# Editing a nanobody against a Gordonia DUF3263 domain-containing protein

The target is a DUF3263 domain-containing protein from Gordonia.

Target sequence: MTNALHDTRNDVAREMARYLEQWAPFGGGDDEIFTTFGVSPSVFYSRLVHSLRVDPSLVVAHDVDKLIAYCVRKAGIAADAHAR

Starting nanobody, numbered sequentially: QVQLVESGGGSVQAGGSLRLSCAASGSTSSIDSMGWFRQAPGKEREGVAALYTGDGSTYYANSVKGRFTVSLDNAKNTVYLQMNSLKPEDTALYYCAAHVDDEDGGYGDDDNLYWGQGTQVTVSA

All structures and binding effects here are computed predictions, not measurements.

## Round 1: Ala50→Ser

The binder's Ala50, in CDR2, only grazes target Gln22, Trp23 and Phe26. With serine there, the target is predicted to find a tighter partner, so the edit is kept. Ser50 hydrogen-bonds to the Gln22 backbone and rests against Phe26. The hydroxyl probably helps by adding a polar contact with little extra bulk.

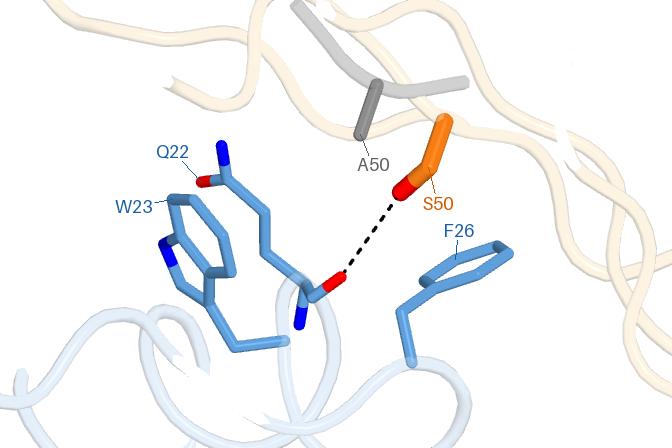
Ala50→Ser beside target Gln22, Trp23 and Phe26, with the old side chain gray, the new one orange and the target blue. The close-ups each come from a single predicted structure, whose polar contacts are dashed; the text follows the consensus of the predictions, so the two can differ.

## Round 2: Leu113→Val

Leu113, in the binder's CDR3, lies against target Phe26. The valine variant's predicted affinity roughly matches the best design so far, and leucine stays. Valine still reaches the ring, so a smaller hydrophobic group seems sufficient.

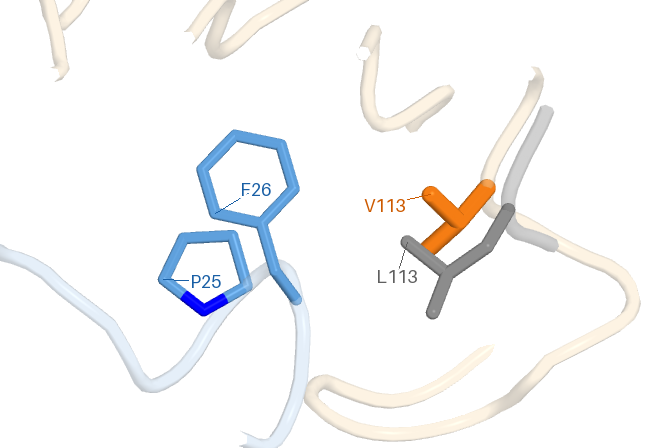
Leu113→Val with target Pro25 and Phe26.

## Round 3: Tyr59→Met

The binder's Tyr59, in CDR2, contacts target Arg18, Glu21 and Gln22 and hydrogen-bonds to His62. Methionine is predicted to bind more tightly and carries forward.

Met59 lies along target Arg18, Tyr19, Gln22 and Trp23, with a backbone-mediated hydrogen bond to Gln22. Binder Ser50 gains contacts with Gln22 and Trp23 too. The flexible side chain may fit this helix better than a rigid ring, outweighing lost contacts with target Ala61 and His62.

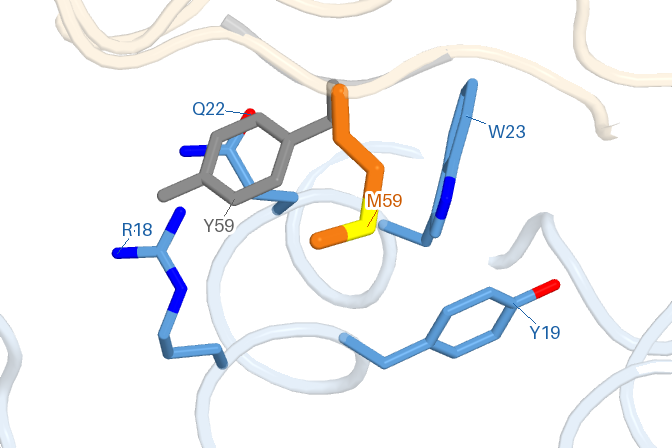
Tyr59→Met, with the old binder laid onto the new pose, beside target Arg18, Tyr19, Gln22 and Trp23.

## Round 4: Gly105→Tyr

Gly105, in the binder's CDR3, makes a backbone hydrogen bond with target Lys66. With tyrosine, the modelled binder holds about as firmly, so glycine stays. That bond survives and the ring adds no contact, which may explain the tie. Binder Gly108 loses its backbone bond to target Pro25 without evident cost.

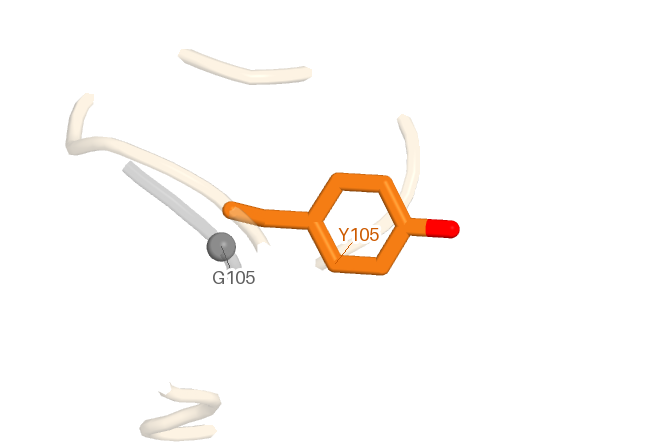
Gly105→Tyr, with no target residue close enough to draw.

## Round 5: Leu113→His

Histidine replaces the binder leucine that leans on target Phe26. The target is predicted to find this a far looser partner, and the edit is dropped.

His113 hydrogen-bonds to the target's Pro25 backbone but gives up the Phe26 packing. The salt bridge from binder Asp101 to target Lys66 also goes, as does binder Gly108's bond to Pro25. Since valine is tolerated, losing nonpolar contact with Phe26 is the likely problem.

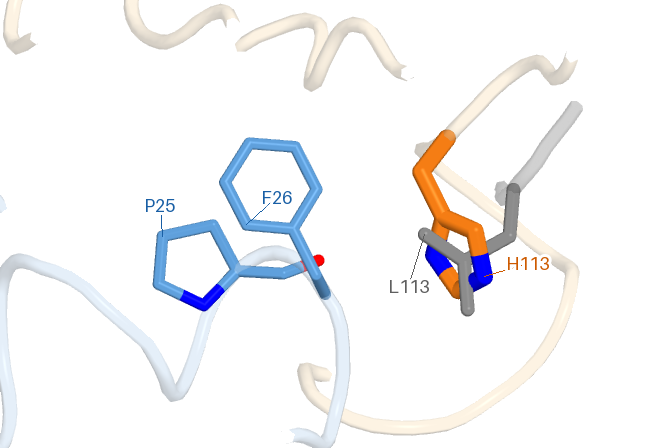
Leu113→His with target Pro25 and Phe26.

## Round 6: Ser33→Glu

The binder's Ser33, in CDR1, sits against target Pro25 and Phe26. Glutamate sharply lowers predicted affinity, so serine stays. Glu33 touches the same residues, while binder Ser57 loses a hydrogen bond to target Gln22. A carboxylate is probably costly to bury on this nonpolar patch, especially near the target's Glu21.

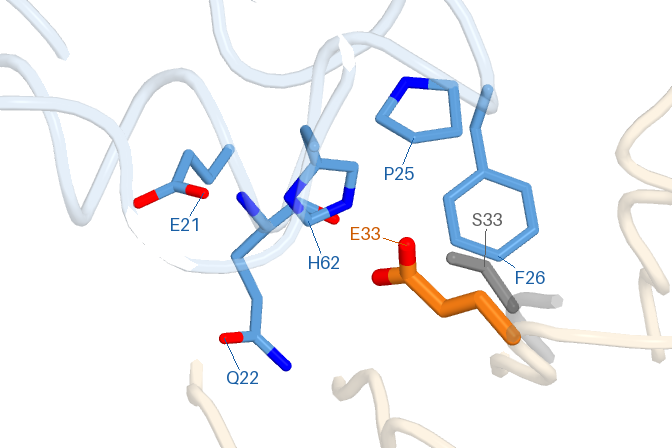
Ser33→Glu among target Glu21, Gln22, Pro25, Phe26 and His62.

## Round 7: Asp101→Ser

Asp101, in the binder's CDR3, forms a salt bridge with target Lys66. The serine variant is predicted to be about indistinguishable from the best design so far and is not kept. Ser101 makes no lasting contact, so the bridge apparently contributes little, as is common when water competes for both charges.

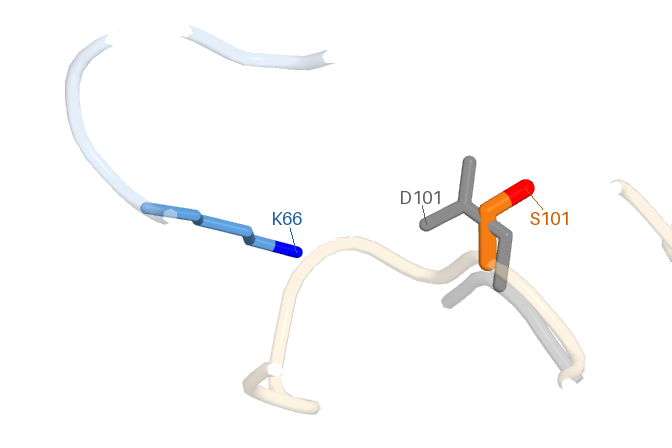
Asp101→Ser with target Lys66.

## Round 8: Ser33→Pro/Tyr107→Lys/Leu113→Gln

Binder Ser33 touches target Pro25 and Phe26, and binder Leu113 touches Phe26. Tyr107, in CDR3, nestles among target Ala24, Pro25, His62, Lys66, Leu67 and Tyr70, with a backbone-mediated bond to Arg73. With all three replaced, the modelled binder holds far less firmly, and the set is discarded.

Pro33 and Gln113 still touch Phe26, but Lys107 finds no stable contact. The pose shifts, and CDR3 loses bonds to target Ala24 and Lys66. Removing the well-embedded ring is a plausible cause, though this round cannot separate the edits.

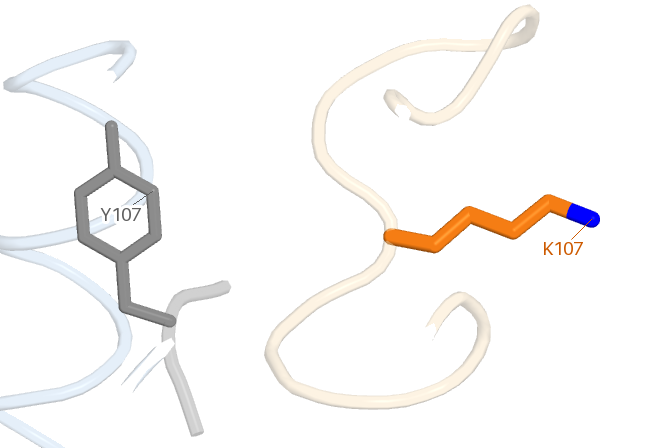
Tyr107→Lys, with the old binder laid onto the new pose and no target residue close enough to draw.

## Round 9: Ser33→Tyr/Asp101→Tyr/Gly105→Phe

Binder Ser33 meets target Pro25 and Phe26, while binder Asp101 and Gly105 engage target Lys66 by salt bridge and backbone bond, respectively. The target is predicted to find the triple variant a tighter partner, and all three edits carry forward.

Tyr33 spreads over target Glu21, Gln22, Pro25 and Phe26 and hydrogen-bonds to the Glu21 backbone. Tyr101 only brushes target Asp63 and Lys66. Phe105 keeps the backbone bond to Lys66, and binder Glu103 gains one, while CDR2 loses some bonds to Gln22. Tyr33's broad, uncharged surface is an appealing explanation, but no variant isolates it.

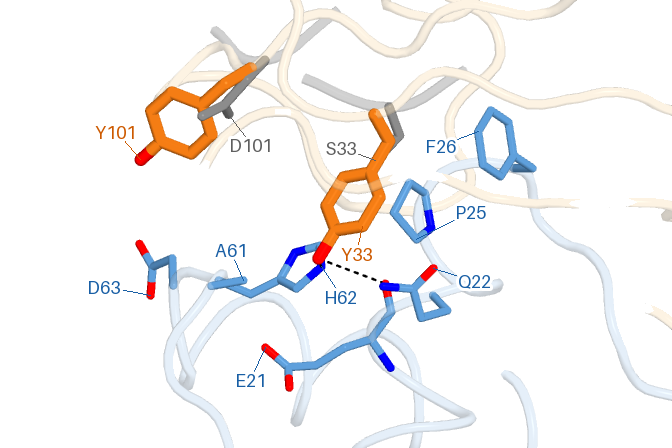
Ser33→Tyr and Asp101→Tyr with target Glu21, Gln22, Pro25, Phe26, Ala61, His62 and Asp63.

## Round 10: Ser50→Asp

Binder Ser50 now hydrogen-bonds to target Gln22, including its backbone, and touches Trp23. Aspartate lowers predicted affinity, so serine stays. Asp50 contacts Gln22, Trp23 and Phe26 without those bonds. It cannot donate a hydrogen bond as the hydroxyl does, and its charge probably sits poorly beside aromatic rings.

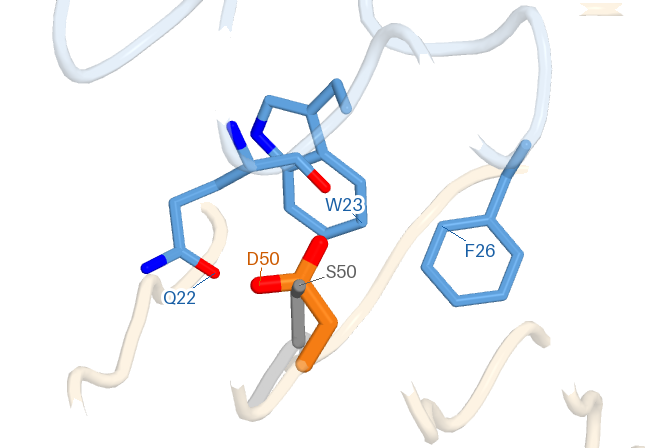
Ser50→Asp with target Gln22, Trp23 and Phe26.

## Round 11: Asp104→Ser

Asp104, in the binder's CDR3, makes only glancing contact with target Lys66. Serine is predicted to bind about equally and is not adopted. Its contact is just as marginal, suggesting that this charge matters little.

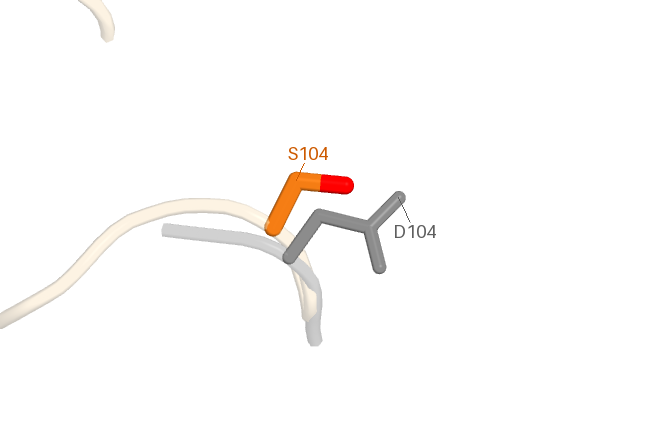
Asp104→Ser, with no target residue close enough to draw.

## Round 12: Gly35→Leu

The binder's Gly35, at the end of CDR1, just skims target Phe26. With leucine, the binder is predicted to hold far less firmly, so glycine stays. The variant yields no reliable binding arrangement, leaving the reason uncertain. Leucine may fill space that Phe26 needs.

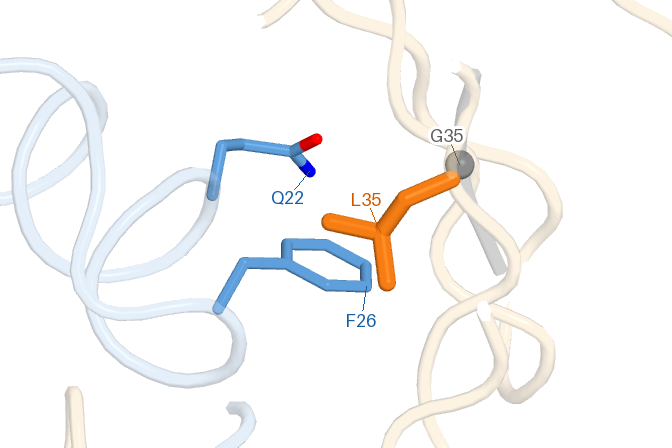
Gly35→Leu, with the variant laid onto the earlier design's pose, beside target Gln22 and Phe26.

## Round 13: Asp110→Pro

Asp110, in the binder's CDR3, has no persistent contact with the target. With proline, the target is predicted to find an essentially unchanged partner, and aspartate stays. Pro110 makes no lasting contact either, and the loop seems to tolerate its rigidity.

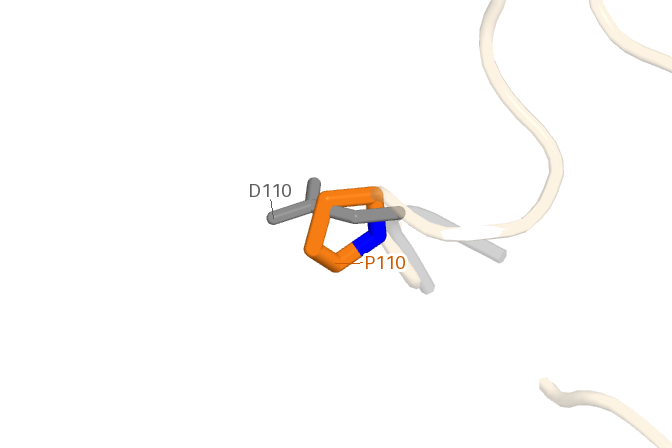
Asp110→Pro, with no target residue close enough to draw.

## Round 14: Ser57→Ala

Ser57, in the binder's CDR2, has a backbone-mediated hydrogen bond with target Gln22. Alanine leaves predicted affinity about level and is not kept. The bond persists, so the hydroxyl appears dispensable.

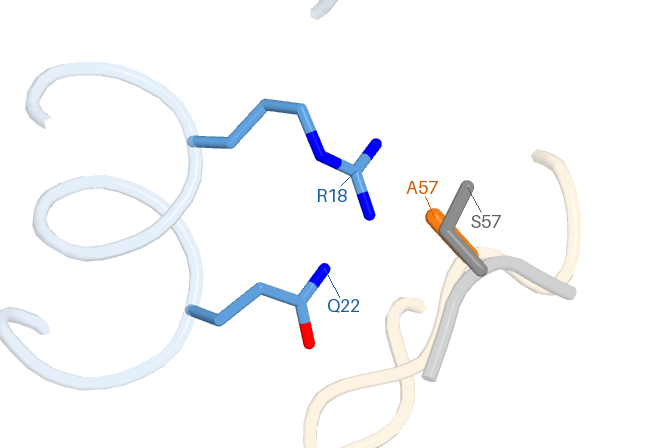
Ser57→Ala with target Arg18 and Gln22.

## Round 15: Ser50→Thr/Leu51→Asp/Tyr52→Ile

In the binder's CDR2, Ser50 bonds to target Gln22 and touches Trp23. Leu51 and Tyr52 lightly brush Gln22, and Tyr52 also grazes target Ala61. The combination is predicted to bind far more loosely and is dropped.

Thr50 still bonds to Gln22, but no longer to its backbone. Asp51 remains marginal, and Ile52 meets target Glu21 and Gln22. Binder Tyr33 loses its Gln22 contact, and CDR3 loses backbone bonds to target Ala24 and Lys66. A charge at position 51, which usually faces the nanobody's core, could distort the site, but no single edit can be blamed.

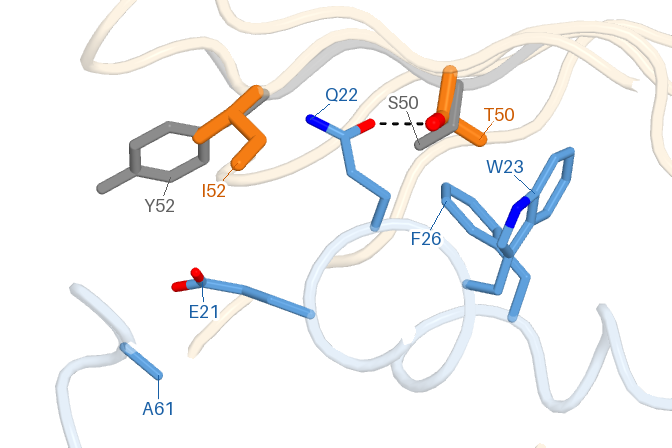
Ser50→Thr and Tyr52→Ile with target Glu21, Gln22, Trp23, Phe26 and Ala61.

## Round 16: Thr58→Asn

Thr58, in the binder's CDR2, makes a backbone hydrogen bond with target Arg18. With asparagine, the modelled binder holds about as firmly, so threonine stays. Asn58 loses that bond and only skims target Gln22, suggesting that the bond adds little.

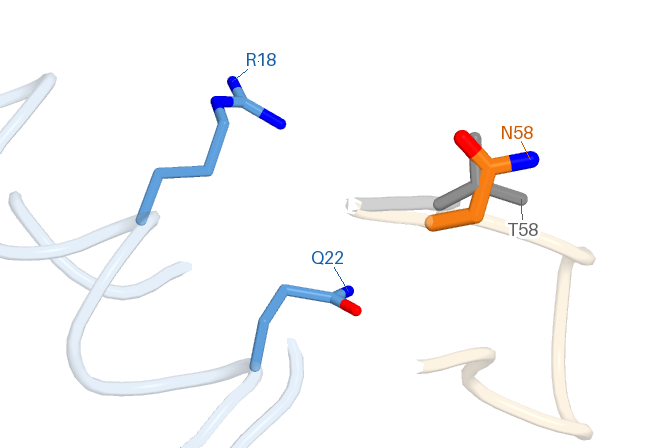
Thr58→Asn with target Arg18 and Gln22.

## What the predictions favor for this target

The best design overall comes from round 9 and carries Ser33→Tyr/Ala50→Ser/Tyr59→Met/Asp101→Tyr/Gly105→Phe. It is predicted to bind far better than the start, with moderate confidence in the modelled interface.

Final sequence: QVQLVESGGGSVQAGGSLRLSCAASGSTSSIDYMGWFRQAPGKEREGVASLYTGDGSTMYANSVKGRFTVSLDNAKNTVYLQMNSLKPEDTALYYCAAHVYDEDFGYGDDDNLYWGQGTQVTVSA

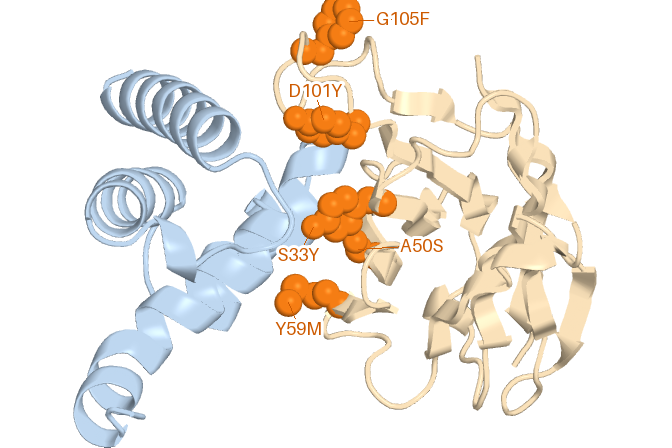
The final complex, with the target pale blue, the binder pale orange and side chains that differ from the start as orange spheres.

The predictions favor uncharged packing around the target's Gln22, Trp23, Pro25 and Phe26. Binder Tyr33, Phe37, Ala97, His99 and Leu113 surround this patch. Position 113 suits a hydrophobic residue such as leucine or valine, position 50 a small hydroxyl that reaches the Gln22 backbone, and position 59 a flexible methionine. Binder Tyr107 spans the gap from target Pro25 to Leu67 and Tyr70. It and Tyr33 look worth keeping, though neither is tested alone.

Around target Lys66, the binder's CDR3 makes backbone bonds, and single substitutions at 101, 104 and 105 barely move predicted affinity. The predictions disfavor acidic side chains at binder positions 33 and 50, histidine at 113, and bulk at 35, where glycine probably leaves room for the target's Phe26.